Client: The site on this Escherichia coli 3'-5' exonuclease mixes greasy helical surface with charged side chains and exposed loop backbone. How does a minibinder cover the first while accommodating the rest?

Target: PQAGGEEGVEPEIKLCTSEYEEACKVADWLEKRYSICGHWNDMAVLCPTAFSVKELKEIMTQREIPFDTCFDKEEKRRYSRNKNMVHLLTYQSSKGLEFPYVAVVNASFVHSGVKDESEVIPVLYVAFTRATRELLVTCYRENSIRRHLEDFV

Starting binder: NKIREALREKFEEAIANAGGDTAVLIRIILELVRLNMRELRKEKQKRKKDDDDDEEEEEKKKKKKK

Predicted starting complex, target first:
């Protein structure tokens, strides 16, 4: 069946062993959607911090997947859906935006200031709900959040 | 939109009831996301169908006038 079928709206969870493997799987996912829809600008990648996507950026560049970053207020003000580019945002900078195809990466990330892992739940809710057609969720960090995500693989 | 407001209310209710149980909350988020995407697809398909029907009505009216 073709991507975007009405019955195939289940979020997809991919468990990875490293940042590199995650980057490769995300790039594969983006390329597959591009092969179907013919453009990049309906796709967004959401990450926990601007610094957490170095590997992904390198892989996307190597594979000639064009992207634009929208990590801070200045970049968000210049944001344009008309550029045929994948949109890289943080979970926070994605507030108020929606995209047909969203990959939420490094989803088991918990910053050092968090004392209770449940504190990340509202942030994940915001990130996951930016997707209007398809959602991919990836993680590579070994922790309890990853363990909970394993139930949905 | 109304679907997103209903989802937000259900999410906030779930947080209040779950007592910080992360596993329960993640399950609820993914279910809410699944429902949201399904309803948005239904809504877009309904609007597309309505637009197509309106175009057919406009064409029929034009033919009758001639």
């Amino acid at each position: 069946p073709q991507a975007g079928g009405e019955e195939g709206v289940e979020p997809e969870i991919k468990l990875c062993t490293s940042e590199y493997e995650e980057a490769c799987k995300v790039a594969d996912w983006l390329e597959k959607r591009y092969s179907i829809c013919g453009h990049w600008n309906d796709m967004a990648v959401l990450c926990p911090t601007a610094f957490s996507v170095k590997e992904l950026k390198e892989i996307m560049t190597q594979r000639e997947i064009p992207f634009d970053t929208c990590f801070d207020k200045e970049e968000k003000r210049r944001y344009s859906r008309n550029k045929n580019m994948v949109h890289l945002l943080t979970y926070q900078s994605s507030k108020g935006l929606e995209f047909p195809y969203v990959a939420v990466v490094n989803a088991s990330f918990v910053h050092s200031g968090v004392k209770d892992e449940s504190e990340v739940i509202p942030v994940l809710y915001v990130a996951f709900t930016r997707a209007t057609r398809e959602l991919l969720v990836t993680c590579y960090r070994e922790n309890s959040i990853r363990r909970h995500l394993e139930d949905f693989v | 939109n109304k679907i997103r407001e209903a989802l937000r209310e259900k999410f906030e209710e779930a947080i209040a009831n779950a007592g910080g149980d992360t596993a329960v909350l993640i399950r609820i988020i993914l279910e809410l996301v699944r429902l949201n995407m399904r309803e948005l697809r239904k809504e877009k398909q309904k609007r597309k169908k309505d637009d197509d029907d309106d175009e057919e009505e406009e064409e029929k009216k034009k033919k009758k006038k001639k």

Consultant: The binder's first helix sets F11 against target I121, P122 and Y125, while its second runs from target H148 past F128 to the loop around T132. All structures and outcomes here are computed predictions, untested by experiment. Mutations always belong to the binder, and the residues they contact to the target.

Client: What does I15L do in the first helix?

Consultant: Predicted affinity increases greatly, making this the baseline. Isoleucine only brushes P122, and leucine only brushes I121 and P122, so contacts hardly explain the gain. Leucine's greater preference for helices may contribute.

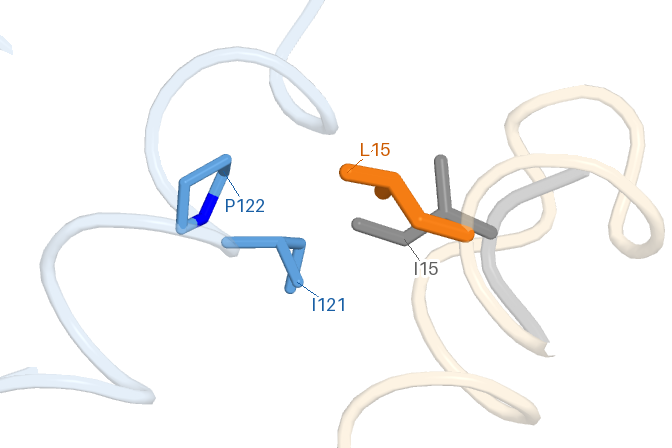
I15L beside target I121 and P122, with the old side chain gray, the new orange and target residues blue. Here and below, any dashes link polar atoms that lie close in one sampled model; the text goes by what most predictions agree on, which may be fewer bonds.

Client: And A23M, in the second helix?

Consultant: It is strongly disfavored by the calculation. Both residues rest on H148, but binder T22 loses I121, and binder L30 and V33 lose P11. The longer side chain may displace the helix.

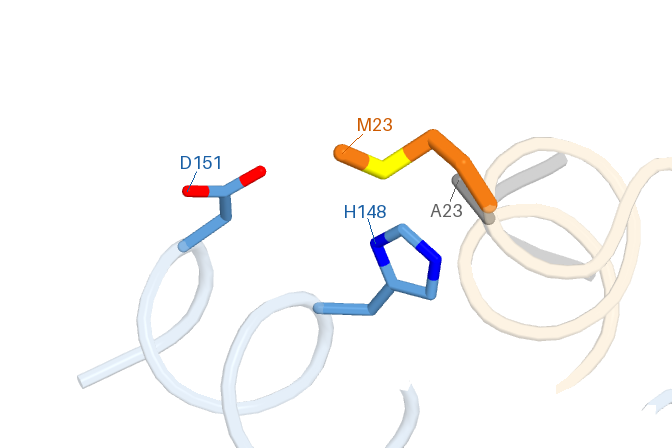
A23M with target H148 and D151.

Client: What about F11M/T22H?

Consultant: This is a far poorer predicted binder, with no reliable placement on the target. The baseline's F11 covers I121, P122 and Y125, and its T22 hydrogen-bonds to E117. Disturbing either could be responsible.

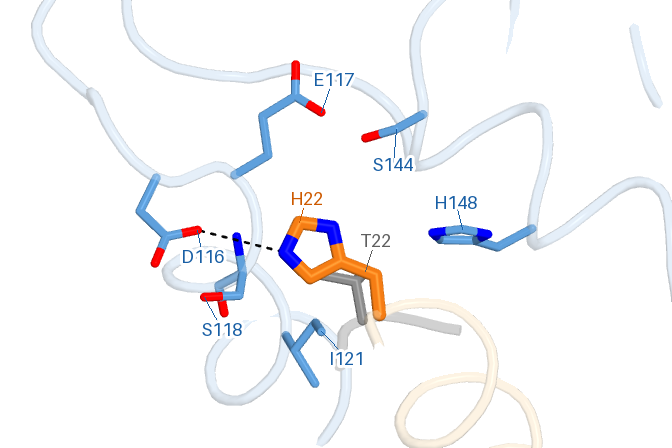
T22H with target E117, I121 and H148.

Client: Suppose the pair is F11I/R34S?

Consultant: Predicted affinity decreases sharply, and the model cannot settle on a binding arrangement. The aromatic ring goes, along with the arginine that lies against P11 and forms a salt bridge with E10. Their costs cannot be separated.

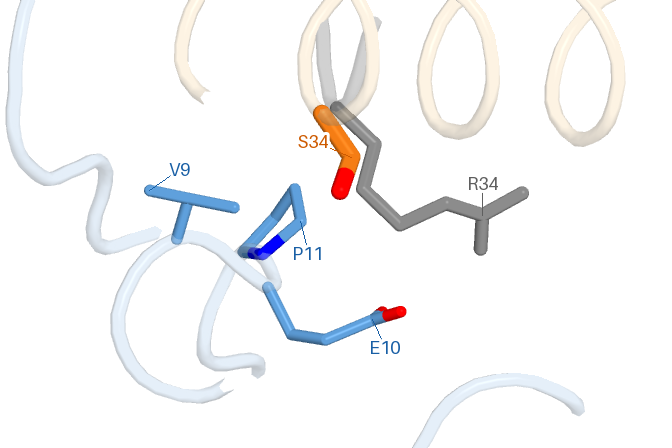
R34S with target V9, E10 and P11.

Client: How does G20H/R41Y fare?

Consultant: The calculation strongly disfavors it, so I15L alone remains the baseline. H20 gains a hydrogen bond to D116, while Y41 loses arginine's faint touch on V9. Binder L30 and V33 also leave P11. Replacing a flexible loop glycine might shift the helices.

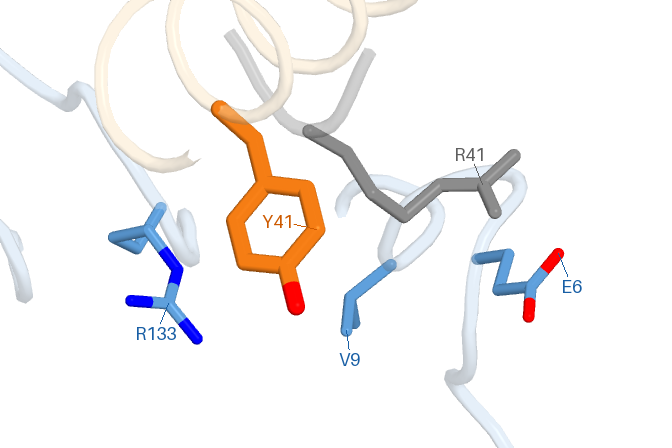
R41Y with target E6, V9 and R133.

Client: What happens with L15Y/T22V?

Consultant: It is a better predicted binder and becomes the baseline. Y15 packs against P122 and hydrogen-bonds to the S118 backbone. V22 gives up threonine's hydrogen bond to E117 and contact with I121, but nestles among E117, S118, I145 and H148. Closer packing at either position could explain the gain.

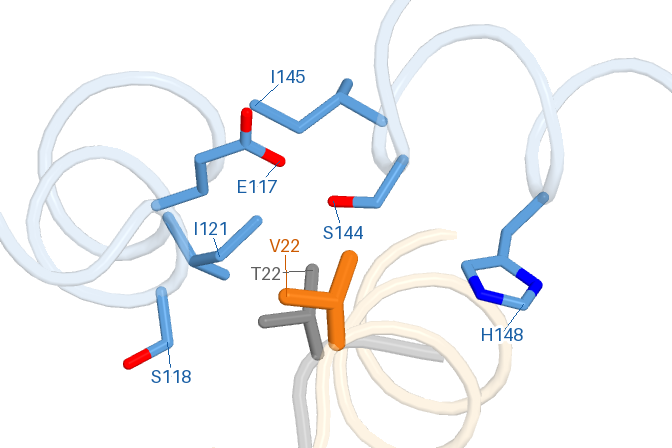
T22V with target E117, S118, I145 and H148.

Client: And a round with L30V/M37A?

Consultant: Predicted affinity decreases steeply. V30 keeps F152 but cannot reach P11 or F128. A37 retains only V9, whereas methionine also spans P11 and A131 through E134. Both shorter side chains probably leave target surface uncovered.

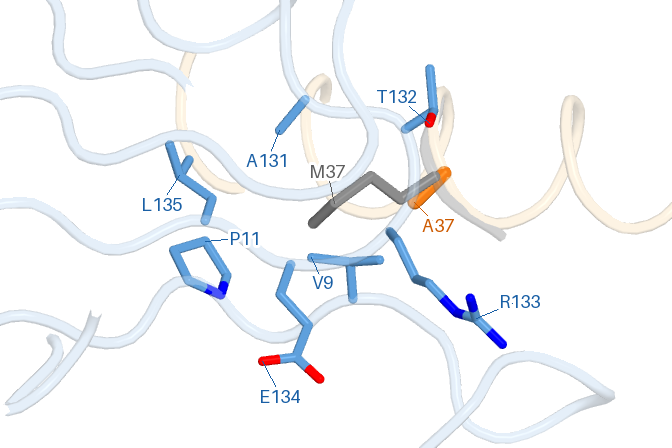
M37A with target V9, P11 and A131 through L135.

Client: What of R8K/Y15H?

Consultant: The pair is disfavored by the calculation. Lysine grazes Y125 just as arginine does. H15 keeps P122 but loses the hydrogen bond to S118. A smaller, more polar ring may suit this surface less well, though R8K could contribute.

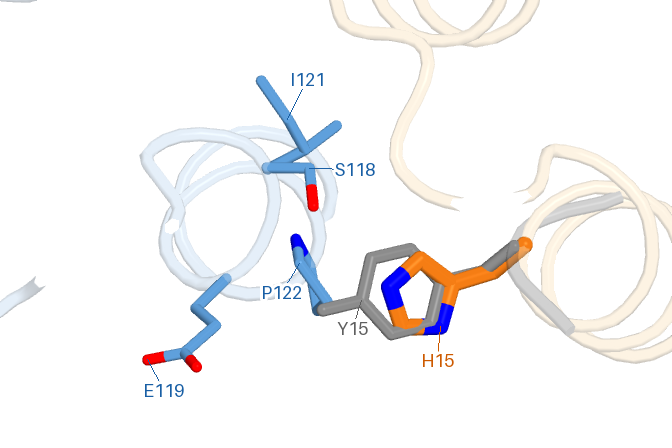
Y15H with target S118, I121 and P122.

Client: How about reversing a charge with K44D?

Consultant: Predicted affinity is essentially unchanged, so K44 stays. Lysine sits near the likewise positive R133, but aspartate finds no lasting partner. That repulsion apparently costs little.

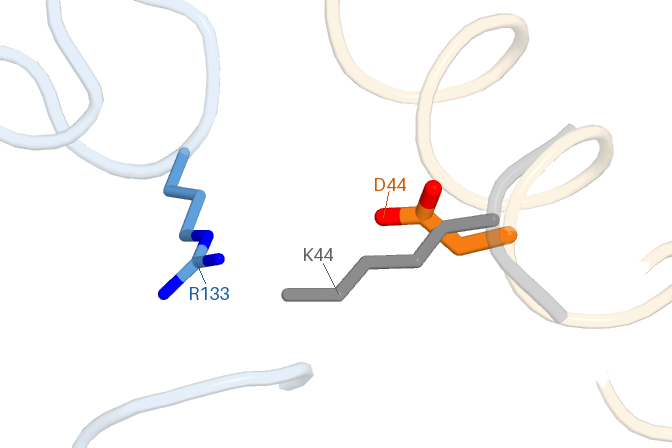
K44D with target R133.

Client: Where does F11N/I26M lead?

Consultant: To a much poorer predicted binder. N11 abandons I121, P122 and Y125, and binder Y15 loses its hydrogen bond to S118. M26 keeps I121 and F152, trading H148 for L149. I suspect the loss of the ring over a hydrophobic patch, although this round does not isolate it.

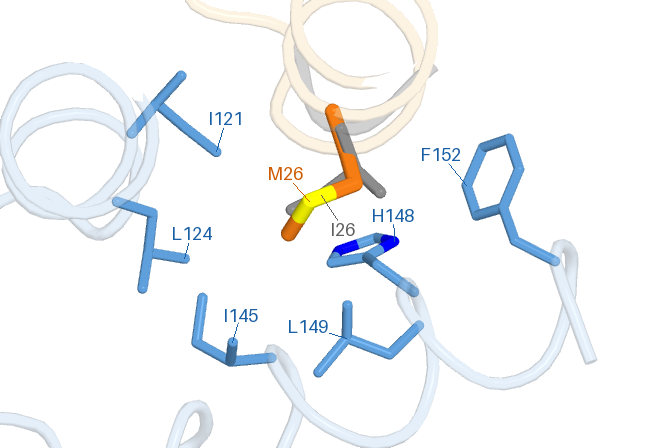
I26M with target I121, H148, L149 and F152.

Client: And R4E?

Consultant: The calculation has no real preference, and R4 remains. Arginine pairs with E98 and hydrogen-bonds to the T129 backbone, but lies near positive R130. Glutamate pairs with R130 but lies near negative E98. Either charge seems to meet both attraction and repulsion.

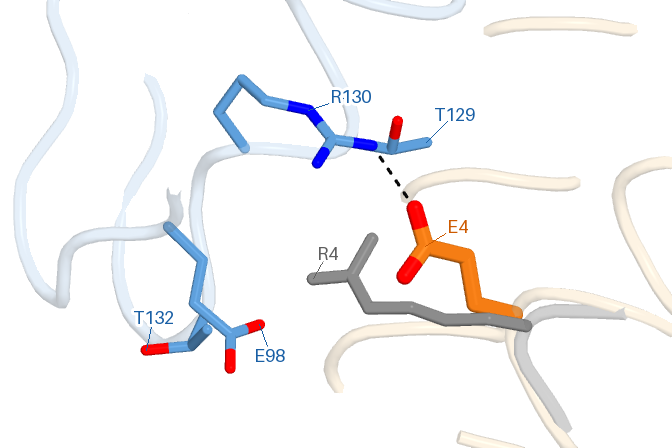
R4E with target E98, T129 and R130.

Client: What does M37F/L40N bring?

Consultant: Predicted affinity increases, and both mutations join the baseline. F37 keeps methionine's partners and adds L135, while N40 touches T132 as leucine does. Binder V33 also gains P11 and L135, though some contacts elsewhere lapse. The broad ring plausibly fills this region better, but asparagine may share the credit.

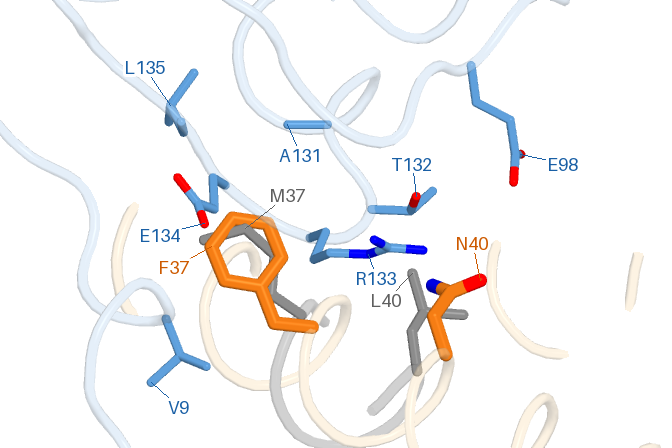
M37F/L40N with target V9 and A131 through L135.

Client: How does Y15M/R27K compare?

Consultant: It is about an equal predicted binder, leaving the baseline as it is. M15 covers I121 and P122 without tyrosine's hydrogen bond, and K27 leans on F152 like arginine. Packing may therefore matter more at position 15 than that bond.

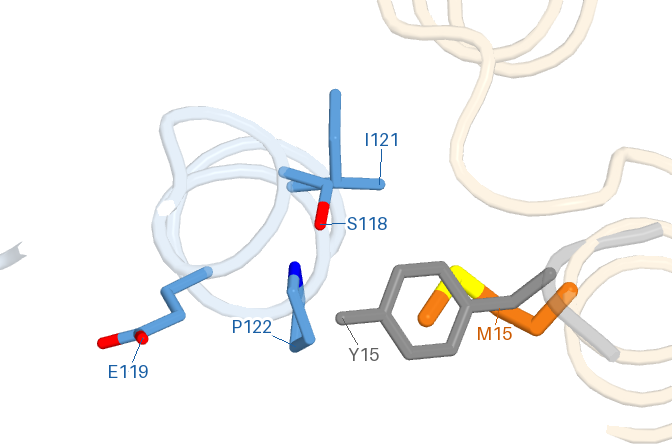
Y15M with target S118, I121 and P122.

Client: And V33Y/N36W?

Consultant: The calculation heavily disfavors it. Y33 keeps P11, F128 and L135 and adds a hydrogen bond to the G8 backbone. W36 retains the bond to the A131 backbone but loses asparagine's bond to T129. Binder L30 loses P11, and binder Y15 loses I121, suggesting that the extra bulk disturbs the fit.

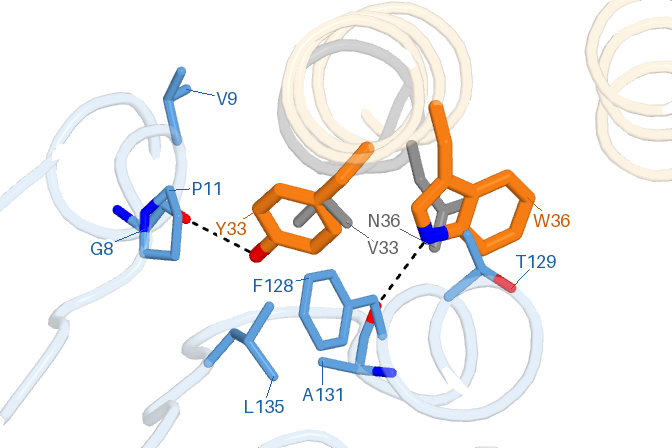
V33Y/N36W with target G8, P11, F128, T129, A131 and L135.

Client: What about A23T/I26M?

Consultant: Predicted affinity holds about level, so neither is kept. T23 hydrogen-bonds to H148 and meets F152, both of which alanine only skims. M26 exchanges H148 for L124 and F128. Methionine thus seems tolerable here, strengthening the suspicion against F11N earlier.

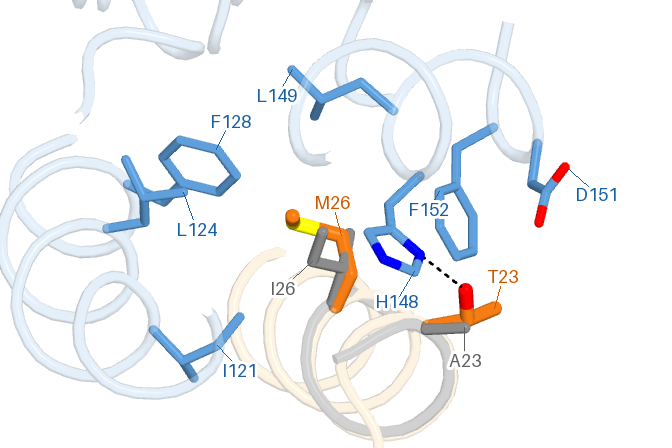
A23T/I26M with target L124, F128, H148 and F152.

Client: And L30G/L32K?

Consultant: Predicted affinity decreases drastically, and no dependable complex emerges. Glycine removes the side chain covering P11, F128 and F152 and tends to weaken helices. Lysine puts a charge where leucine meets Y125. Either could undermine the interface.

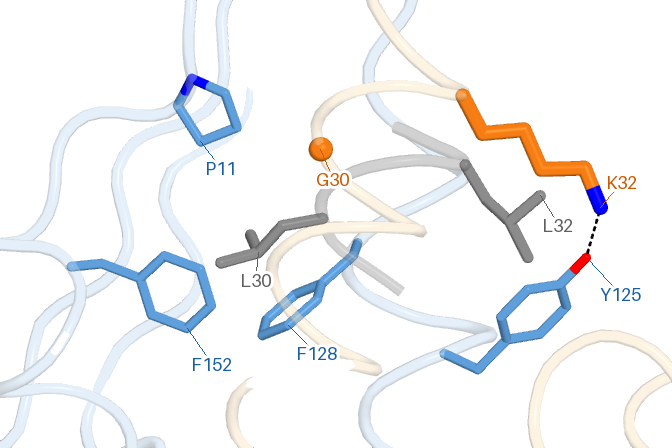
L30G/L32K with target P11, Y125, F128 and F152.

Client: Which design comes out best overall?

Consultant: The one carrying I15Y/T22V/M37F/L40N. It is a far better predicted binder than the start, with a confidently modelled interface.

Final binder: NKIREALREKFEEAYANAGGDVAVLIRIILELVRLNFRENRKEKQKRKKDDDDDEEEEEKKKKKKK

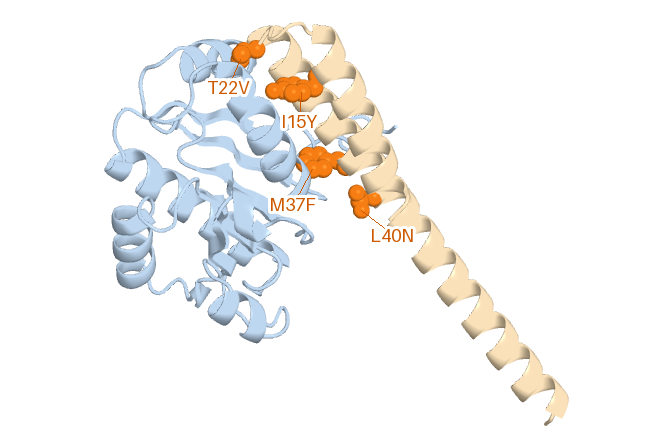
The final complex, with the target pale blue, the binder pale orange and side chains that differ from the start as orange spheres.

Client: So what does this target want?

Consultant: The predictions favor continuous hydrophobic cover. On the binder's first helix, that means F11 over I121, P122 and Y125, with a sizeable side chain such as tyrosine or methionine at 15. On the second, it means compact V22 near H148, aliphatic residues at 26, 29, 30, 32 and 33 along the surface around Y125, F128 and F152, and a large nonpolar residue at 37 reaching P11 and L135. Binder R34 and N36 supply polar contacts to E10 and the loop backbone, while charge reversal at 4 or 44 makes little difference.

The calculation advises against methionine at 23. It also disfavors replacing F11, shrinking 30 or 37, and crowding 33 and 36, although that evidence comes from paired mutations. An added hydrogen bond is no assurance of better predicted affinity when existing packing is lost.